Side-chain substitutions in a minibinder against a Boudabousia coiled coil hairpin protein

The starting design is a helical minibinder of 70 residues that lies against a mostly helical surface of its target, the CT398-like coiled coil hairpin domain-containing protein from Boudabousia. All structures and effects on binding are computed, not measured.

Target sequence: MKASAKQQQALLVMQKCDTALARLTYDAQHLPEHEQLRELKQAREVKTREIASLQANLSDYRREASKVANDVERMQARIEVLNQRLDASAGSPKELANMQEELDNVTARLDLVMEKQWEGDDELKKQQAQIDSIRTESENLSQQINELTAKRDAQIADLQSQAQPLIDERKAHMVIAGPELTREYDAIRKSTGGIGAVALRGRSIDGMSVQFTPAEWDRIRKAPSDEVLVSEDHEWIMVRVDD

Starting design: SSEEAIAQTREGIRLLMPGATQEEIDDLAGKHILWSIKLLKDPDNPELRGAFDEFQRLLEEAHEEAARRS

Computed backbone of the complex, before any changes:
């Protein structure tokens, strides 16, 4: 394959852009906020389920408390009626004695039911306080989620802002390299897992000495400047640079 | 690896769109990289992920088809 020295030099810029883009993508994927947000959102979901369960229990307690309150009201009304009749002496001696016995019995039963009412009301207050506490914990988790989300989003926006000029620079040099050379470079990057072109300075590739066979080195030394050199061992395009 | 995935994207686009110019391939590959970064703002959002995941599936199928022909 033949390409001008200018076309070959453009591949080194393309390679630098591609390596930097890969690093930016890796950094975005490995932000610690991803796992931290997953954990916080999961903890908040547990709190949401806890609140729903406790609210269903509280609703049952409220319904039962309403029934007890109705019974208390009914017994208080009956006591009031009996007291009025007894005060007015409205009946025979036997009827008044029966009314007094009923008043004593309803009063004793009312005392027992009112004690149950107070115990139920105390339990309702405890359950509501527990719900309020868990709701406060959920709100705190939501605040932490919002703060970490803003931090993650700012970091991702910064990584995107760094990626855009690299994409633009790569495209500009792709136009210089031309479609044929770019296709060869892209194919090599695919087969090598990221490296399509390297800088060859004397016998060094990217600052590291490379052992060439005498035959390969002779081929490199004698190759015209417009001959695209491919490494026998690594399949990279070797772009000759002066230093 | 991220380097391997990015390198495979341009070849996958060429396989999916054999009539595409190199400029069209680079434009789509650049947008795909920006999408991959942007989607990490909301990794579980099905609206943002639907088109990206479908495109990834098409790329994988194209590579597998090309491998069977070689």
């Amino acid at each position: 394959m033949k390409a001008s020295a200018k076309q070959q030099q453009a591949l080194l810029v393309m390679q630098k852009c591609d390596t930097a883009l890969a690093r930016l993508t890796y950094d975005a994927q490995h932000l610690p906020e991803h796992e931290q947000l997953r954990e916080l959102k999961q903890a908040r979901e547990v709190k949401t389920r806890e609140i729903a369960s406790l609210q269903a229990n509280l609703s049952d307690y409220r319904r039962e408390a309403s029934k007890v309150a109705n019974d208390v009201e009914r017994m208080q009304a009956r006591i009031e009626v009996l007291n009025q009749r007894l005060d007015a002496s409205a009946g025979s001696p036997k009827e008044l004695a029966n009314m007094q016995e009923e008043l004593d019995n309803v009063t004793a039963r009312l005392d027992l039911v009112m004690e149950k009412q107070w115990e139920g009301d105390d339990e309702l207050k405890k359950q509501q306080a527990q719900i309020d506490s868990i709701r406060t914990e959920s709100e705190n988790l939501s605040q932490q989620i919002n703060e970490l989300t803003a931090k993650r989003d700012a970091q991702i926006a910064d990584l995107q802002s760094q990626a855009q000029p690299l994409i633009d620079e790569r495209k500009a040099h792709m136009v210089i390299a031309g479609p044929e050379l770019t296709r060869e470079y892209d194919a090599i990057r695919k087969s090598t897992g990221g490296i399509g072109a390297v800088a060859l300075r004397g016998r060094s590739i990217d600052g590291m000495s490379v052992q060439f066979t005498p035959a390969e080195w002779d081929r490199i030394r004698k190759a015209p400047s417009d001959e695209v050199l491919v490494s026998e061992d690594h399949e990279w395009i070797m772009v000759r640079v002066d230093d | 690896s991220s380097e391997e995935a990015i390198a495979q994207t341009r070849e996958g686009i060429r396989l999916l769109m054999p009539g595409a110019t190199q400029e069209e391939i680079d434009d789509l590959a650049g947008k795909h990289i920006l999408w991959s970064i942007k989607l990490l703002k909301d990794p579980d959002n099905p609206e943002l992920r639907g088109a990206f995941d479908e495109f990834q599936r098409l790329l994988e199928e194209a590579h597998e088809e090309a491998a069977r022909r070689s």

Binder helix 1 runs from target A22 and the loop at G193 and G194 to a charged stretch between target R183 and K190. Helix 2 begins near target M174, pairs acidic side chains with target R170 and K171, and continues past target I167 and Q160 to R152. Helix 3 reaches target K190 through binder H63.

Predicted affinity after R to K at position 14, in helix 1, stands far below that of the starting design. Binder R14 lies against target R183, despite their like charges, and forms a salt bridge with D186. The lysine variant cannot be placed reliably on the target. Since the charge is preserved, the reach or flat guanidinium group of arginine may be what matters.

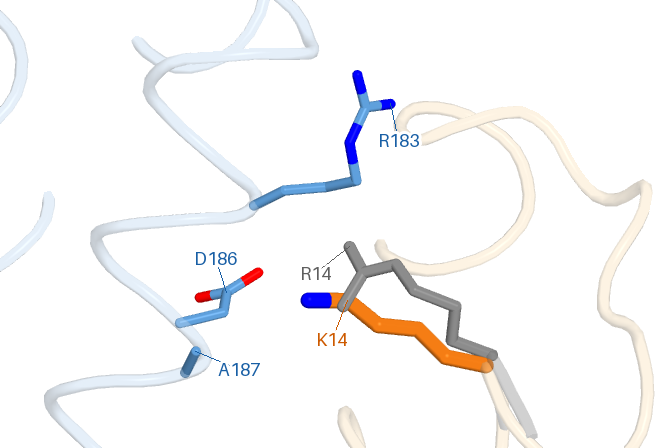
R to K at position 14 is shown near target R183, D186 and A187, with the old side chain gray, the new one orange and target residues blue. Here and below, any dashes link polar atoms that lie close in one sampled model; some don't hold up in repeat predictions, and the text doesn't count them.

Relative to the starting design, K to L at position 38, in helix 2, greatly weakens the predicted association. Binder K38 only grazes target Q160, and the leucine variant has no dependable binding arrangement. So slight a contact does not explain the loss.

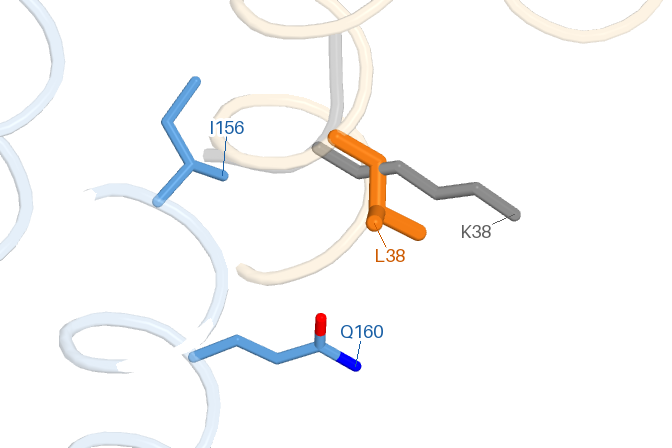
K to L at position 38 is shown with target I156 and Q160.

With D to Q at position 27, in helix 2, the complex is predicted to form far less readily. Binder D27 makes a salt bridge with target K171, whereas the variant's placement is uncertain. Glutamine can form hydrogen bonds but is neutral, which suggests that this site needs the negative charge.

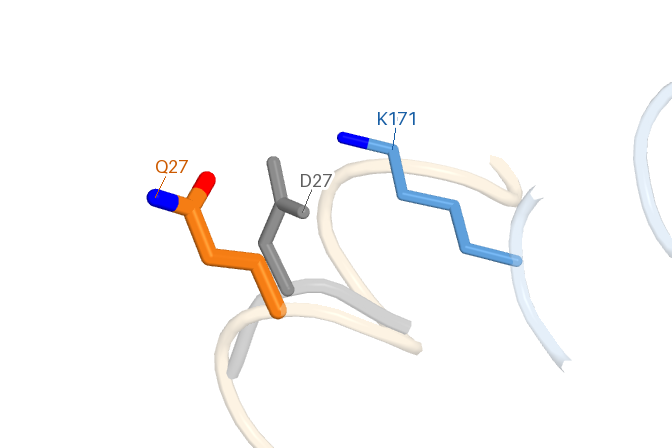
D to Q at position 27 is overlaid on the earlier pose beside target K171.

For E to P at position 3, predicted binding improves, and this variant becomes the best design so far. Binder E3, at the start of helix 1, rests against target A22 and G194, while proline only brushes A22. Binder S2 also loses its contact with target Y26 and its hydrogen bond to Q29, and binder E11 loses its hydrogen bond to the target A187 backbone. These losses do not explain a gain. A nonpolar residue may suit the site better than glutamate, and the first turn of a helix generally tolerates proline.

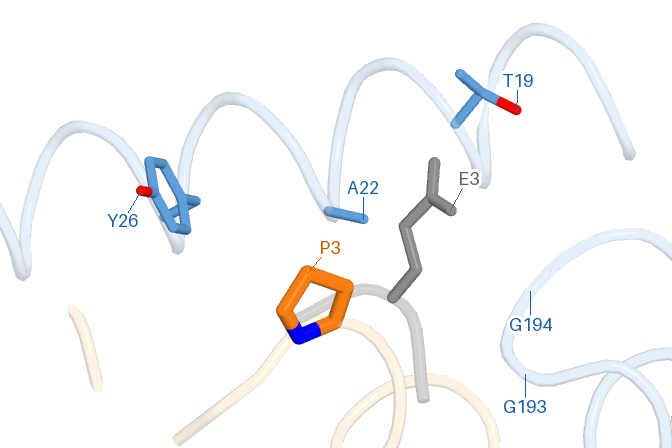
E to P at position 3 is shown with target A22, Y26 and G194.

The variant with K to D at position 41, made on the P3 design, shows a large loss of predicted affinity. Binder K41, late in helix 2, lies along target D153 and I156 and has a backbone hydrogen bond to R152. No reliable complex emerges with aspartate, plausibly because it is shorter and brings a negative charge near target D153.

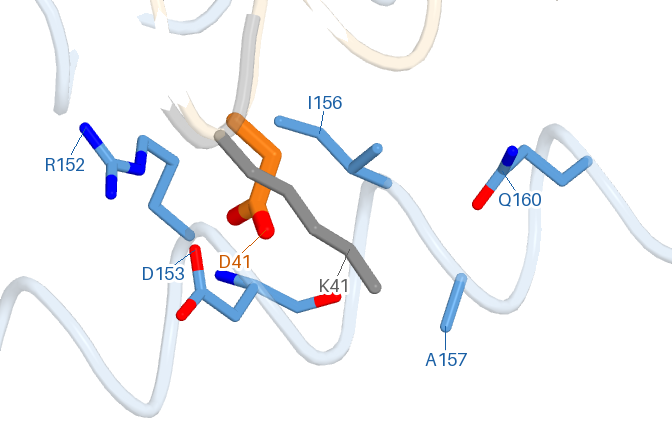
K to D at position 41 is overlaid on the earlier pose near target R152, D153 and I156.

Following P to K at position 43, computed binding is sharply reduced. Binder P43 sits in the loop after helix 2, in marginal contact with target R152, and the variant's position on the target is unresolved. Lysine may loosen the loop or repel the arginine, but the contacts establish neither explanation.

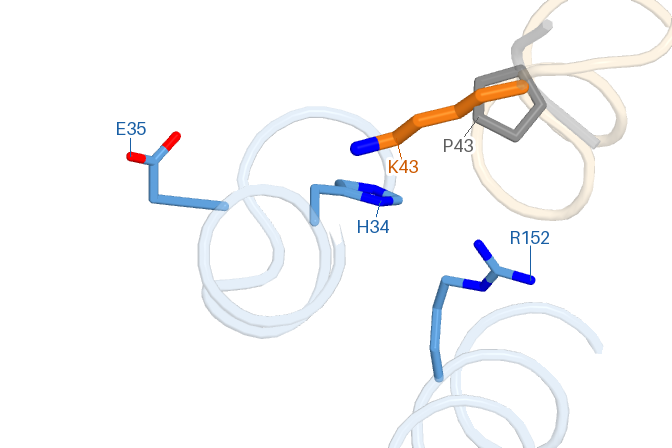
P to K at position 43 is overlaid on the earlier pose near target H34, E35 and R152.

Predicted affinity after Q to R at position 22 falls far below that of the best design so far. Binder Q22, early in helix 2, nestles against target M174, P179 and T182. The arginine variant cannot be positioned with confidence, and its longer, charged side chain may be a poor match for this uncharged patch.

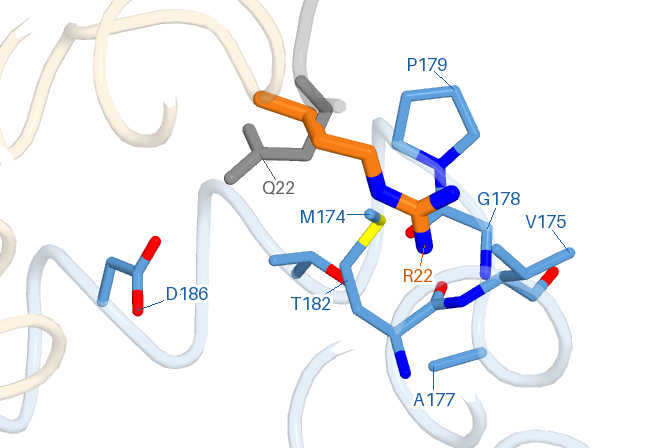
Q to R at position 22 is overlaid on the earlier pose near target M174, P179, T182 and D186.

Relative to the best design so far, L to M at position 34, midway along helix 2, greatly weakens the modelled association. Binder L34 contacts target I167. Methionine keeps that contact and also reaches Q160, but neighbouring binder I33 loses touch with target L21. The branched leucine may seat the helix better than the flexible methionine does.

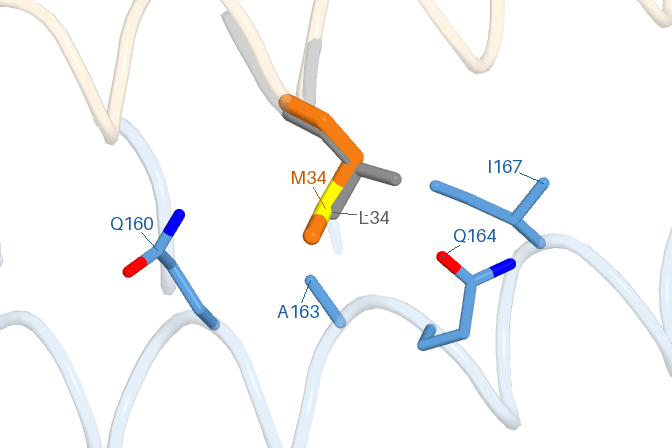
L to M at position 34 is shown with target Q160, A163, Q164 and I167.

With D to N at position 26, in helix 2, the complex is expected to form much less readily. Binder D26 forms a salt bridge with target R170 and touches M174, although it also lies near the like-charged D186. The asparagine variant has no trustworthy placement. Because the two side chains are nearly the same size, the lost attraction to R170 is the likely cause.

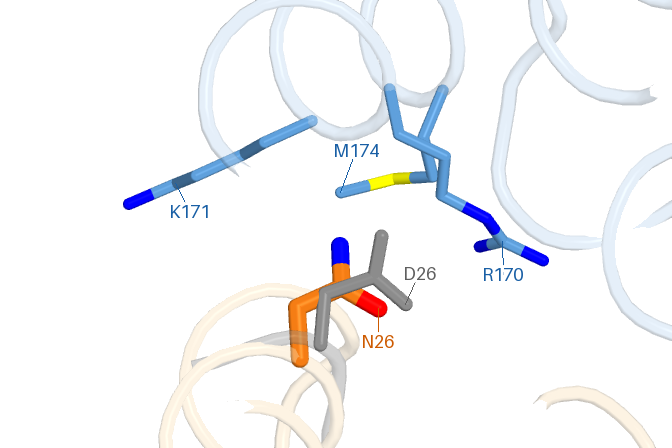
D to N at position 26 is overlaid on the earlier pose near target R170, K171 and M174.

For K to M at position 38, predicted binding worsens greatly. Binder K38 has only a glancing contact with target Q160, and the methionine variant yields no well-defined complex. Leucine and methionine both remove the charge, so lysine may contribute through longer-range electrostatics or by keeping this part of helix 2 polar.

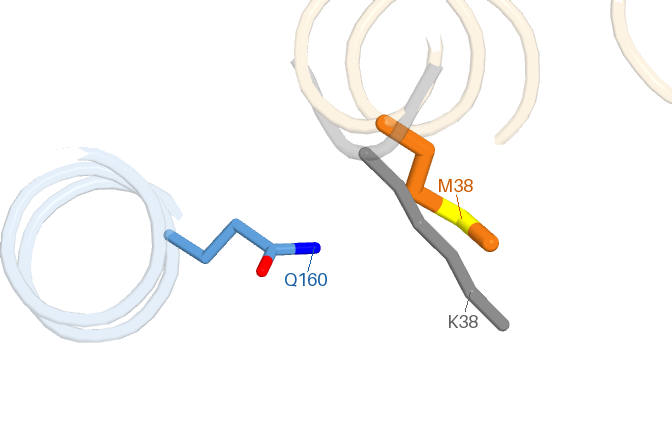
K to M at position 38 is overlaid on the earlier pose beside target Q160.

The variant with L to W at position 34 shows a large drop in predicted affinity. Binder L34 sits against target I167, whereas the tryptophan variant cannot be seated reliably. The indole ring may be too bulky, and together with the methionine result this suggests a need for leucine's shape as well as its hydrophobicity.

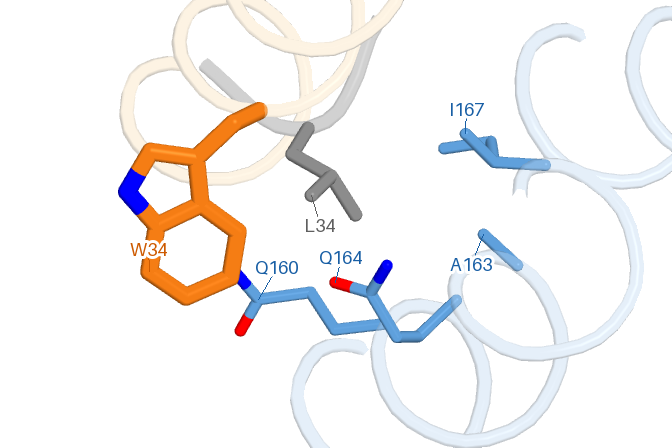
L to W at position 34 is overlaid on the earlier pose near target Q160, A163, Q164 and I167.

Following E to L at position 11, in helix 1, modelled binding is greatly reduced. Binder E11 contacts target D186, A187 and K190, and the leucine variant's binding mode is uncertain. Removing the like charge beside D186 might seem helpful, but such a charged surface probably suits a polar side chain, particularly one able to complement K190.

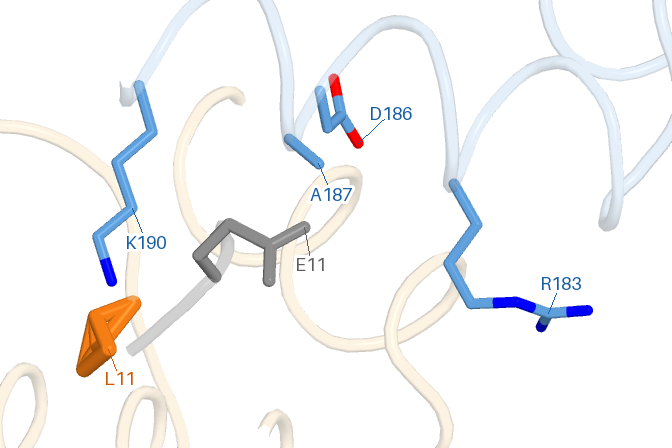
E to L at position 11 is overlaid on the earlier pose near target R183, D186, A187 and K190.

Predicted affinity after Q to D at position 22 stands far below that of the best design so far. The fit of binder Q22 against target M174, P179 and T182 gives way to an unreliable arrangement. Aspartate may be too short to cover the patch, and its charge could be repelled by nearby target D186.

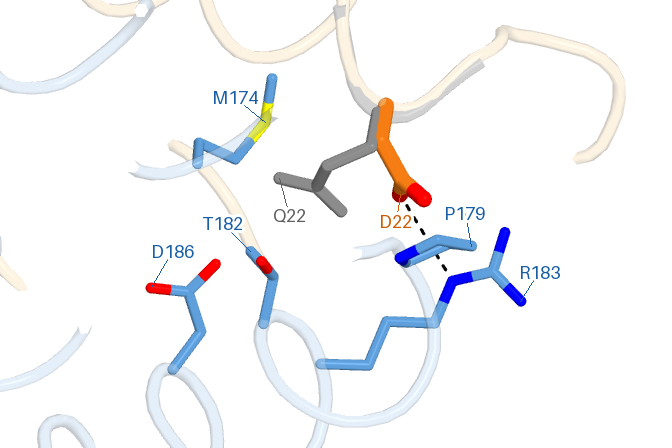
Q to D at position 22 is shown with target M174, P179, T182 and D186.

Relative to the best design so far, Q to H at position 22 also greatly weakens the predicted association. No dependable contacts can be assigned to histidine in place of glutamine's with target M174, P179 and T182. Basic, acidic and ring-shaped replacements all fare poorly, pointing to a preference for a flexible, neutral side chain of glutamine's length.

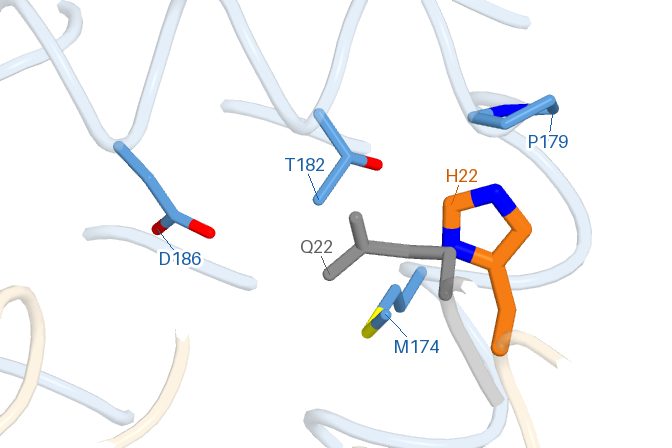
Q to H at position 22 is shown with target M174, P179, T182 and D186.

With I to M at position 37, in helix 2, the complex is predicted to form far more readily, and M37 joins P3 in the best design so far. Binder I37 contacts target A28 and Q160. Methionine keeps Q160 and trades A28 for L24 and L159, so its longer, unbranched chain probably reaches hydrophobic surface that isoleucine cannot.

Contacts also shift elsewhere. Binder P3 gains a backbone hydrogen bond to target R189, and binder A7 and L34 now meet target K190 and Q160, respectively. Binder R10, E11 and I33 lose their respective contacts with target D186, A187 and L21.

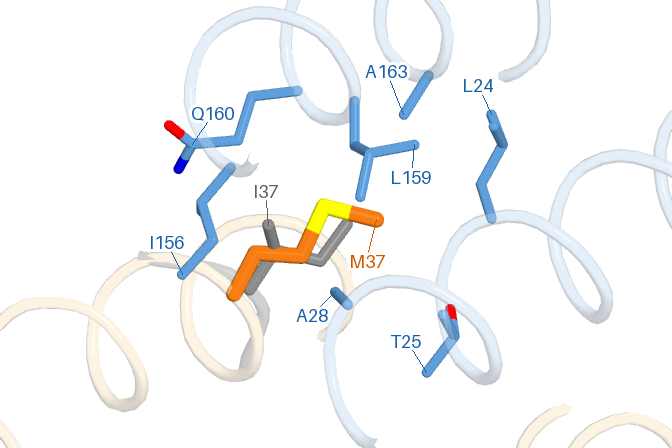
I to M at position 37 is shown with target L24, A28, L159 and Q160.

For H to N at position 63, in helix 3, predicted binding holds at about the same level, and H63 is retained. Both side chains form a hydrogen bond with target K190, so the smaller amide appears to serve as well as the ring.

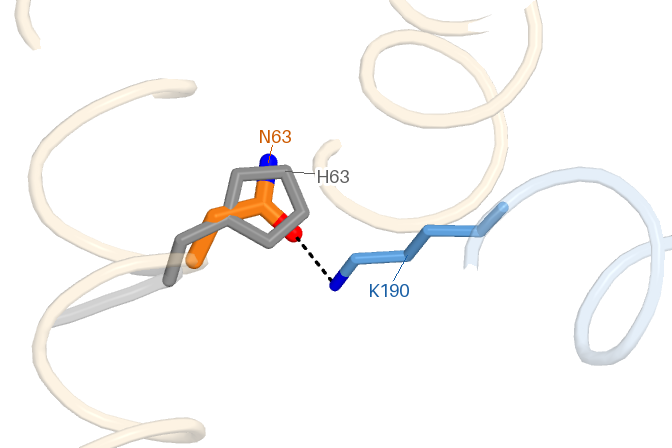
H to N at position 63 is shown with target K190.

The variant with G to A at position 30, in helix 2, shows a large loss of predicted affinity. Binder G30 just skims target I167. With alanine the binder adopts a different pose, leaving this position in faint contact with target R152, D153 and I156. The original arrangement may have no room for even a methyl group here.

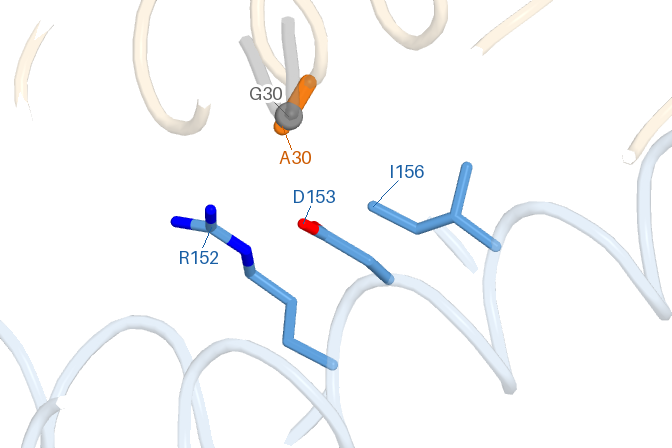
G to A at position 30 is shown near target R152, D153 and I156, with the old binder laid onto the new pose.

Following P to L at position 3, predicted binding is enhanced, and the substitution is kept. Binder P3 contacts target A22 and has a backbone hydrogen bond to R189. Leucine gives up that bond but touches both A22 and G194, suggesting that a larger nonpolar side chain fills this site better. Binder S2 gains contact with target A22, and binder I33 regains target L21. The gain comes even though binder R14 loses its salt bridge with target D186, and target K190 loses its contact with binder A7 and its hydrogen bond with binder H63.

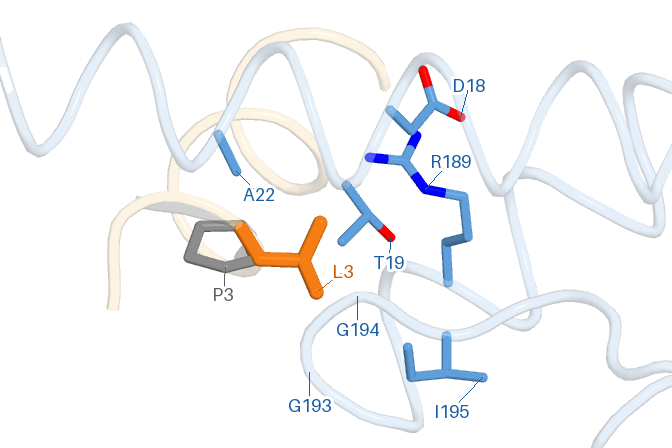
P to L at position 3 is shown with target A22, R189 and G194.

The best design overall carries E to L at position 3 and I to M at position 37. Its interface is modelled with confidence, and its predicted binding is far better than that of the starting design.

Final design: SSLEAIAQTREGIRLLMPGATQEEIDDLAGKHILWSMKLLKDPDNPELRGAFDEFQRLLEEAHEEAARRS

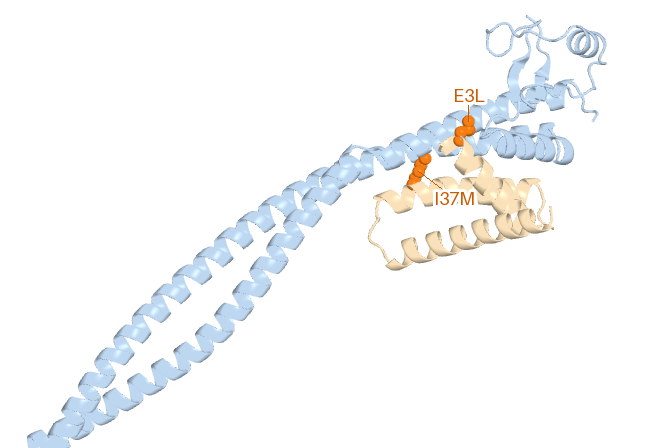
The whole final complex is shown with the target pale blue, the binder pale orange and the substituted side chains L3 and M37 as orange spheres.

Against this target, the predictions favor nonpolar side chains of particular shapes: methionine at binder position 37 to reach target L24 and L159, leucine at 34 against target I167, and leucine at 3 between target A22 and G194. They also favor aspartates at 26 and 27 opposite target R170 and K171, glutamine at 22 against target M174, P179 and T182, and lysine at 41 beside target D153. On helix 1, glutamate is preferred at 11 near target K190 and arginine at 14 against target R183, although the arginine's salt bridge appears dispensable. Position 63 accepts histidine or asparagine.

The predictions argue against removing or reversing the binder's charges at 11, 26, 27 and 41, reshaping the side chains at 14, 22 and 34, or adding bulk at G30. They also favor keeping binder K38 and P43, where light contact with the target does not make a residue safe to replace.